Designing a minibinder against a condensin-1 subunit

Target, a CAP-D2-like subunit of the condensin-1 complex from Mesangiospermae, possibly a single domain: MPILVQLMASSSATDVENTILLLMRCRQFQIDGSEACLRKMLPLVFSQDKSIYEAVENAFITIYVRKNPEETAKNLSNLAIDSNIGDLASLEFLIGALMSKGDLTSSTVCNL

Starting binder, 64 residues: SNFEEEFEEEVKGADEEEAEELLEDVMELQERVKNSGSDNREIFEAYTKTLIRVLKKRLEELSS

In silico complex, binder last:
């Protein structure tokens, strides 16, 4: 998976977006080699390219947000455990944005 | 680790509906990649082709 980590940092917005979409499809089935690439994706939440931001948000929902709020909280807690300060800032931003849109409930956040 | 083998193992847990939905999504991604004009298109095509092959195989197993 090192090539995907490299492509996540590409100057080509198209390559970054394709990498995010591919990662989303791989991670739905929990392929183990993808975790480093997932963590590389998080800072892209601050991208000025709307297509990149939207791909990150959609991948985040697809991978971590489940119908069961307790399962969602477990997924987000596991992501936060090994996060550095920058990853936590990205995670906090995404949680806030998803709550504003109704994709993430306050009961999920309370379980964090 | 071998990407194809890892994906085959994980897909064994999917039912027919889950596998069909994912196949449709990956085929859509493959078309996006083909139309992207990216210099790295071949890398993405290789990954999506592998995913499609595994999913089609799993769906044939589930339909018997």
């Amino acid at each position: 998976m090192p090539i995907l980590v490299q492509l996540m940092a590409s100057s080509s917005a198209t390559d970054v977006e394709n990498t995010i979409l591919l990662l989303m499809r791989c991670r739905q089935f929990q392929i183990d080699g993808s975790e480093a690439c997932l963590r590389k994706m998080l800072p892209l939440v601050f991208s000025q390219d709307k297509s990149i931001y939207e791909a990150v948000e959609n991948a985040f929902i697809t991978i971590y947000v489940r119908k069961n709020p307790e399962e969602t909280a477990k997924n987000l807690s596991n992501l936060a455990i090994d996060s550095n300060i920058g990853d936590l800032a990205s995670l906090e931003f995404l949680i806030g944005a998803l709550m504003s849109k109704g994709d993430l409930t306050s009961s999920t956040v309370c379980n964090l | 680790s071998n990407f194809e083998e890892e994906f085959e193992e994980e897909v064994k847990g999917a039912d027919e509906e889950e596998a069909e939905e994912l196949l449709e999504d990956v085929m859509e991604l493959q078309e996006r990649v083909k139309n992207s004009g990216s210099d790295n298109r071949e890398i993405f095509e290789a990954y999506t082709k592998t995913l499609i092959r595994v999913l089609k195989k799993r769906l044939e197993e589930l339909s018997s």

The site is largely helical, with a loop carrying the target's Gln30, Ile31 and Asp32. The binder's first helix covers target Phe29 and Ile31. Its second crosses Glu17, Asn18, Leu21, Leu22 and Arg25, and its third lies against Ile3, Leu4, Leu7 and Asp15. All structures and binding effects described here are computed, and experiments would be needed to confirm them.

1. As a result of R32A, predicted affinity falls sharply. The binder's Arg32, in helix 2, forms a salt bridge with target Glu17, hydrogen-bonds to Asn18 and rests against Leu21. Alanine has neither the charge nor the reach for this, which probably explains why the variant cannot be placed reliably. The starting design remains the running best.

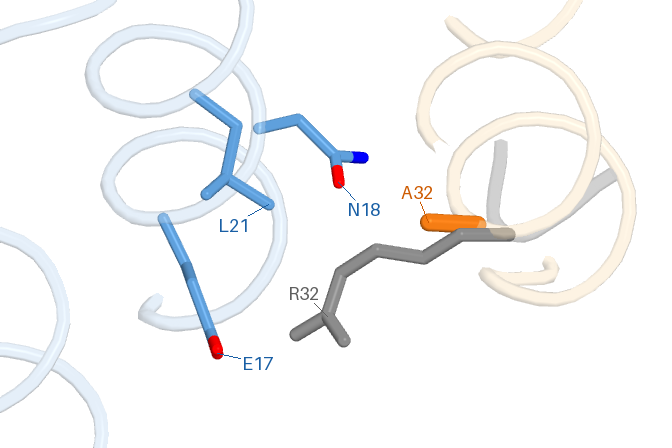
R32A overlaid on the earlier pose near Glu17, Asn18 and Leu21, with the old side chain gray, the new one orange and target residues blue. Here and below, any dashes link polar atoms that lie close in one sampled model; only those that persist from model to model count as bonds in the text.

2. For S38D, predicted binding is about level with the running best. The binder's loop residue Ser38 hydrogen-bonds to target Asp15, where an aspartate would face a like charge. The variant adopts a different pose, with Asp38 pairing with target Arg25 instead. This rearrangement brings no clear advantage, and Ser38 stays.

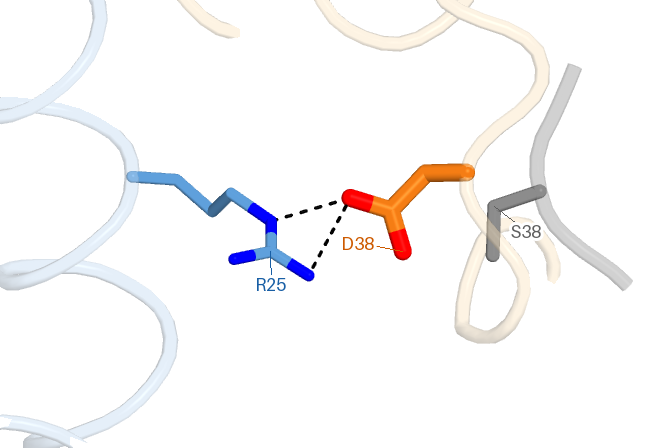
S38D beside target Arg25, with the old binder overlaid on the new pose.

3. Modelled affinity following E6S turns out higher. In helix 1, the binder's Glu6 lies against target Ile31, while the smaller serine only grazes Ile31 and Asp32. The benefit may come from removing a negative charge near that hydrophobic side chain and its acidic neighbor. This variant becomes the running best.

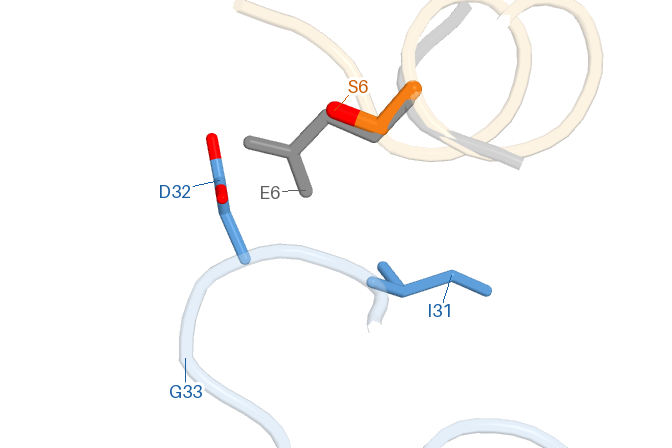
E6S beside target Ile31, Asp32 and Gly33.

4. Next come F3V, F7M and S36V, which together are predicted to reduce binding greatly. The binder's Phe3 covers target Met1, Cys26 and Ile31, and Phe7 covers Phe29 and Ile31. Ser36, in helix 2, only brushes target Thr14 and Asn18. No dependable pose emerges. Losing both aromatic rings is a plausible cause, but the swaps cannot be judged separately, and none is kept.

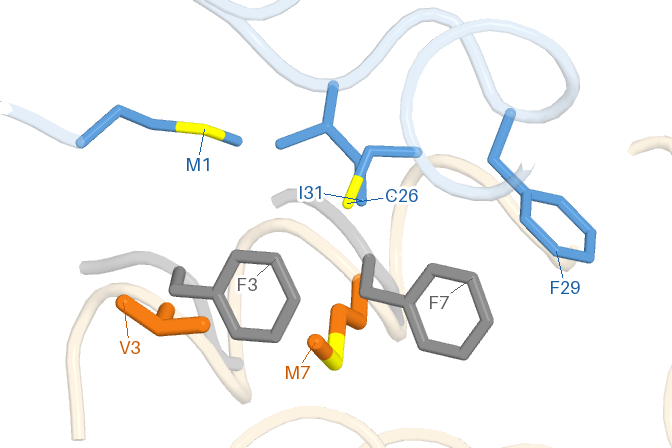
F3V and F7M overlaid on the earlier pose near target Met1, Cys26, Phe29 and Ile31.

5. With G13R, predicted affinity increases. Neither glycine nor arginine at this helix 1 position makes a lasting contact with the target, so contacts do not explain the gain. Arginine favors a helix more than glycine does and might steady this part of the binder. G13R joins E6S in the running best.

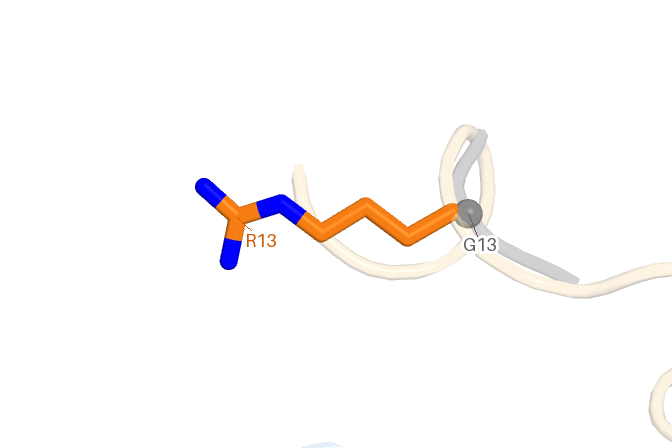
G13R, with no target residue near enough to draw.

6. The swap E28R leaves computed binding essentially unchanged. Position 28, in the binder's helix 2, has no persistent target contact with either charge. The binder's Arg32 picks up its hydrogen bond to target Asn18 again, without a clear overall benefit. The running best stays as it is.

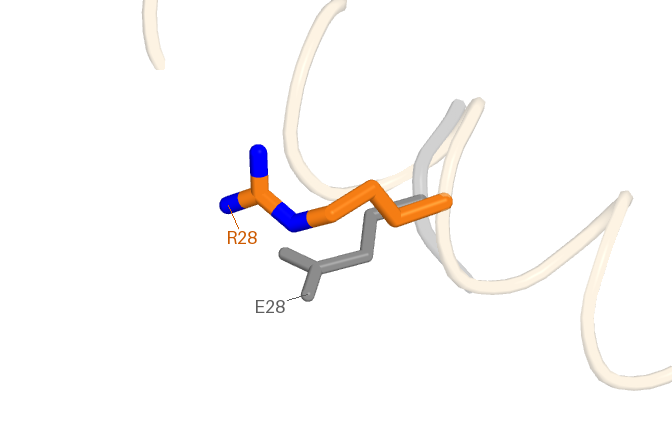
E28R, with no target residue in close range.

7. Predicted affinity following E18M is lower. The binder's Glu18, in helix 2, only skims target Phe29, and methionine makes no consistent contact. So small a change in contact hardly accounts for the decline, though glutamate may suit the binder's own surface better. The swap is dropped.

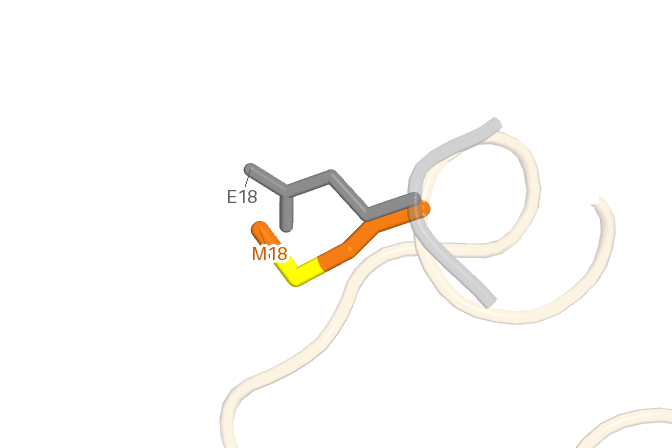
E18M, with no target residue close enough to show.

8. Taken together, F3W, F7R and L22D are expected to weaken binding severely. Trp3 and Arg7 fail to hold the target contacts of the phenylalanines they replace. In helix 2, the binder's Leu22 lies against target Arg25 and Phe29, whereas Asp22 keeps only Phe29, a poor partner for a charge. Binder Glu10 also loses Phe29 and Gln30, and Ser6 loses a hydrogen bond that the running best makes to the backbone of target Asp32. New contacts elsewhere evidently do not compensate, and the set is discarded.

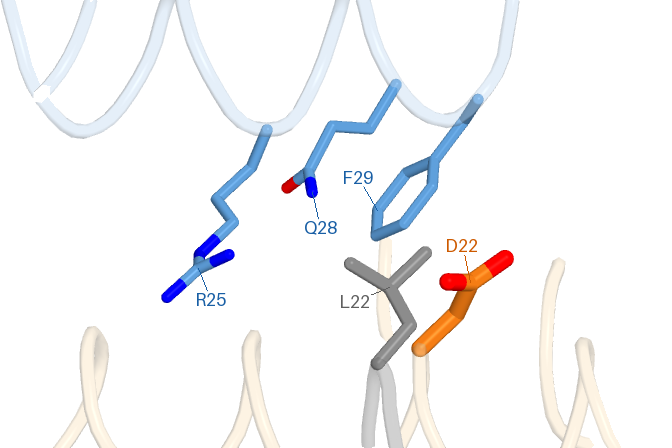
L22D beside target Arg25, Gln28 and Phe29.

9. As a result of Y47L, modelled affinity drops steeply. The binder's Tyr47, in helix 3, spans target Ile3, Leu4 and Leu22, but leucine reaches only Leu22. Helix 1 also loses contacts with target Phe29, Ile31 and Asp32. Hydrophobicity alone seems insufficient here, and the broad ring may help seat the whole binder. Tyr47 stays.

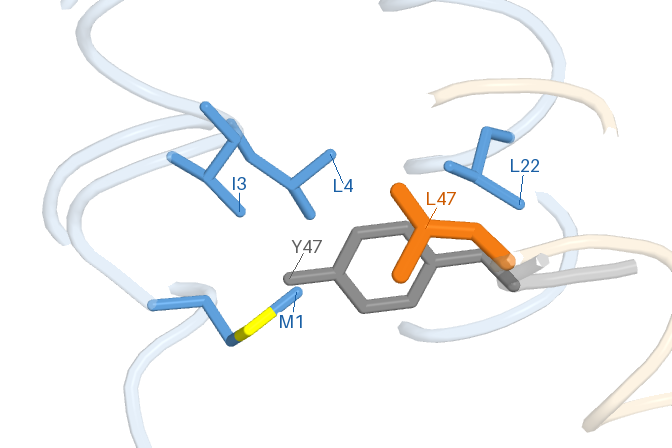
Y47L among target Met1, Ile3, Leu4 and Leu22.

10. For V11I, the predicted binding is much the same as that of the running best. Both valine and isoleucine at this helix 1 position rest on target Phe29, although binder Glu10 loses its contact with that ring in the variant. The extra methylene appears tolerated but unhelpful, and Val11 is retained.

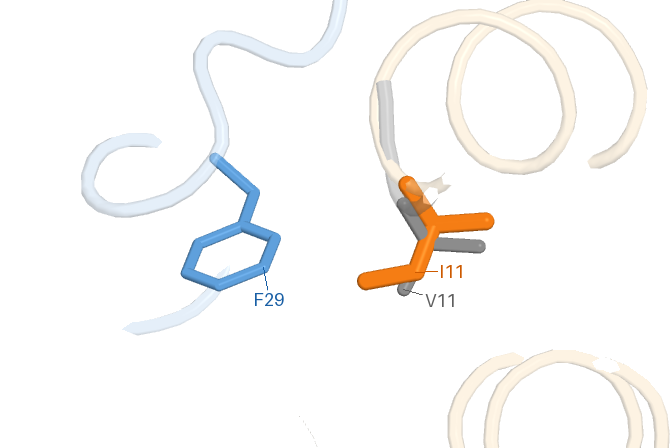
V11I against target Phe29.

11. Computed affinity following R32S, I43K and Y47M turns out far lower. Serine cannot reproduce the salt bridge from binder Arg32 to target Glu17. In helix 3, lysine brings a charge to where Ile43 meets target Ile3 and Leu7, and methionine removes the Tyr47 ring. The variant has no reliable pose. Any of these swaps could contribute, and none is carried forward.

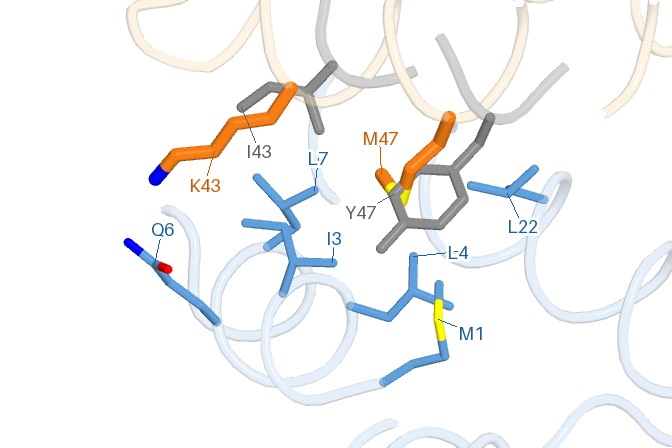
Y47M and I43K near target Met1, Ile3, Leu4, Gln6, Leu7 and Leu22.

12. The combination F3M, F7T and S38G is predicted to reduce binding. Met3 and Thr7 no longer engage the target patch around Ile31, and Gly38 lacks the hydroxyl that bonds to target Asp15. The binder gains contacts from Leu22 to target Gln28 and from Leu55 to Phe29, but loses others made by Ser6 and Glu10. The result again suggests a role for the phenylalanines without isolating it. The running best is unchanged.

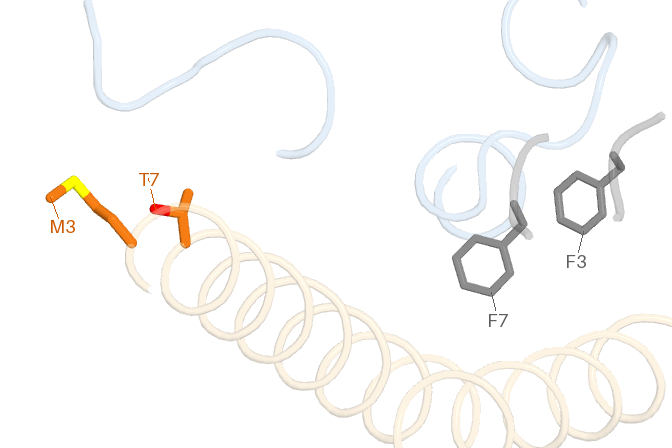
F3M and F7T, with the old binder overlaid on the new pose and no target residue near enough to draw.

13. With L22F, E28R and F44L, predicted affinity increases. The binder's Phe22 keeps the contacts with target Arg25 and Phe29, offering them a broader surface. In helix 3, Leu44 retains target Leu7, Asn18 and Thr19 but no longer reaches the charged Asp15. Binder Arg32 and Val33 now both lie against target Asn18, with Arg32 also hydrogen-bonding to it. Arg28 still has no steady partner and made little difference alone, so the other swaps are likelier contributors, though neither is tested singly. All three enter the running best.

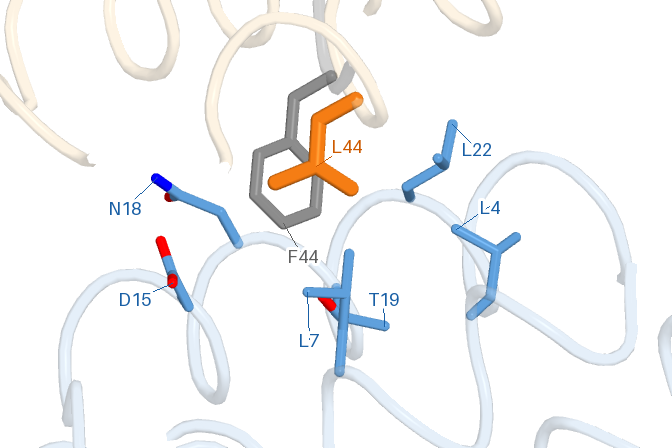
F44L among target Leu4, Leu7, Asp15, Asn18, Thr19 and Leu22.

14. For E10G, R32S and L51M, modelled binding is weaker than in the running best. Binder Gly10 only grazes target Phe29, where glutamate lies along both Phe29 and Gln30. Ser32 still hydrogen-bonds to target Asn18 but gives up Leu21 and the Glu17 salt bridge. In helix 3, Met51 meets target Leu22 more fully than Leu51 does, and binder Arg13 gains a hydrogen bond to the Phe29 backbone. The losses apparently outweigh these gains, and the variant is set aside.

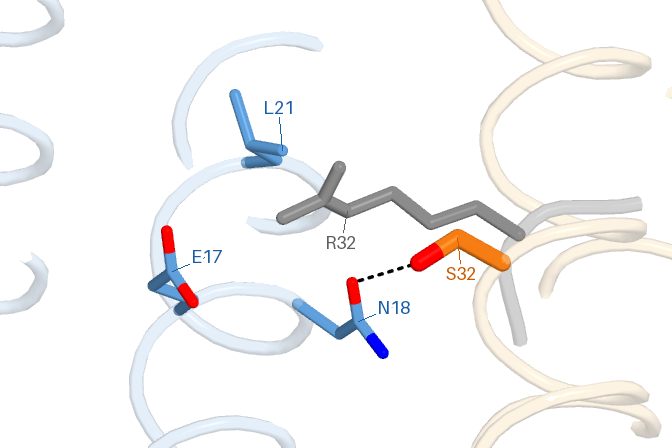
R32S beside target Glu17, Asn18 and Leu21.

15. Predicted affinity following L29A is much lower. The binder's Leu29 sits in helix 2 against target Leu21 and Leu22, near the middle of the interface. With alanine, no trustworthy pose is found. The short side chain probably leaves a gap over this hydrophobic pair, and Leu29 is kept.

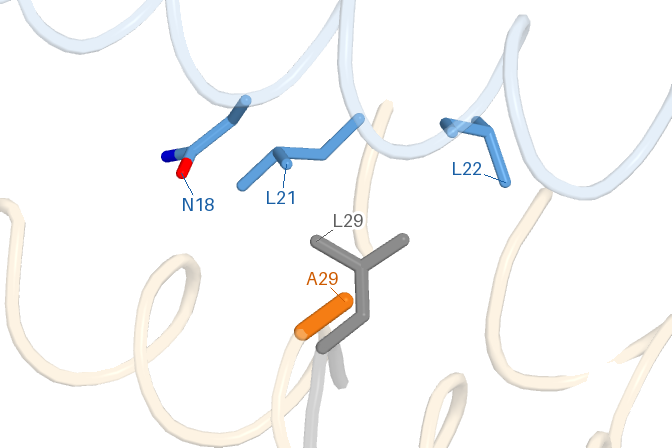
L29A overlaid on the earlier pose near target Asn18, Leu21 and Leu22.

16. The swap L44W is expected to reduce binding markedly. Binder Trp44 keeps target Leu7, Asn18 and Thr19, and adds both packing and a hydrogen bond with Asp15. Across the interface, however, contacts rearrange: binder Phe7 and Glu10 lose target Phe29, and Ser6 loses Asp32. Since leucine and phenylalanine both fit at position 44, the larger indole may push the binder out of register despite its local gains. Leu44 remains.

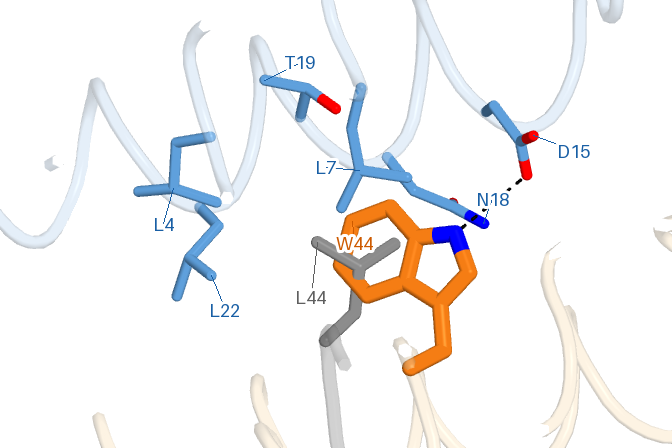
L44W among target Leu4, Leu7, Asp15, Asn18, Thr19 and Leu22.

17. As a result of E10V, computed affinity decreases sharply. The binder's Glu10 extends from helix 1 along target Phe29 and Gln30, which valine only brushes. Binder Ser6, Ala14 and Phe22 also lose contacts with target Asp32, Phe29 and Arg25, respectively. As with glycine at this position, lack of reach may be the problem, and valine's branching also suits a helix poorly. Glu10 stays.

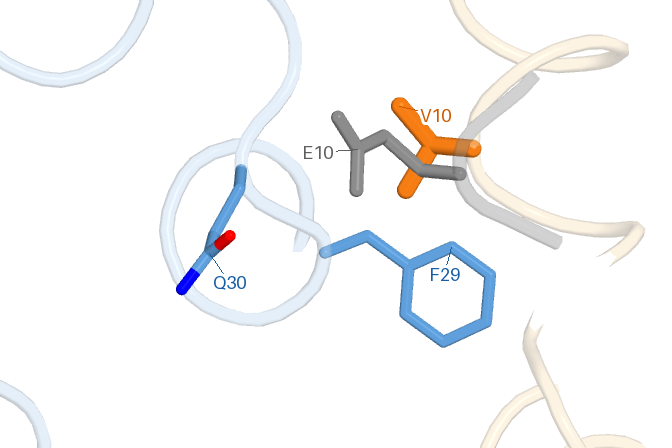
E10V beside target Phe29 and Gln30.

The best design overall is variant 13, which carries E6S, G13R, L22F, E28R and F44L. It has a confidently modelled interface and is predicted to bind far better than the starting design.

Final binder: SNFEESFEEEVKRADEEEAEEFLEDVMRLQERVKNSGSDNREILEAYTKTLIRVLKKRLEELSS

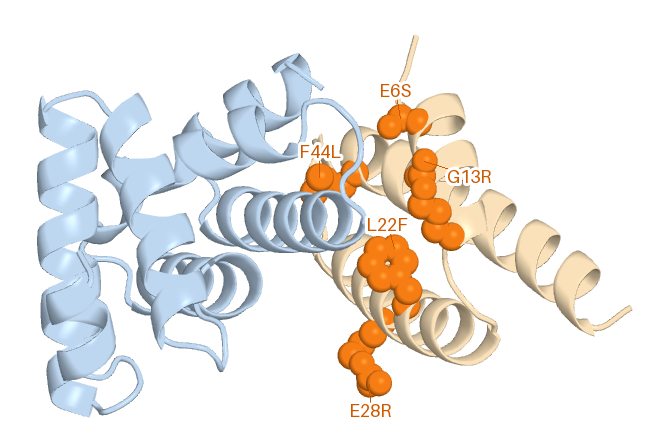
The final complex, with the target pale blue, the binder pale orange and side chains that differ from the start as orange spheres.

For this target, the predictions favor hydrophobic coverage supported by well-placed polar groups. The clearest single-swap evidence supports binder Leu29 over target Leu21 and Leu22, the Tyr47 ring over Ile3, Leu4 and Leu22, the long, positive Arg32 at Glu17 and Asn18, and the extended Glu10 along Phe29 and Gln30. Shortening any of these is predicted to be costly.

Around target Phe29 and Ile31, the predictions favor binder Phe3, Phe7 and Phe22, though that evidence comes from combined swaps, with valine or isoleucine at position 11. Binder Ile43 and Leu44 cover target Leu7, and tryptophan at 44 is best avoided. The favored design also pairs binder Asp25 with target Arg25, and Ser38 and Asn40 with target Asp15, although Asp25 and Asn40 are never varied. At the binder's margins, the predictions prefer serine to glutamate at 6, arginine to glycine at 13, and glutamate to methionine at 18.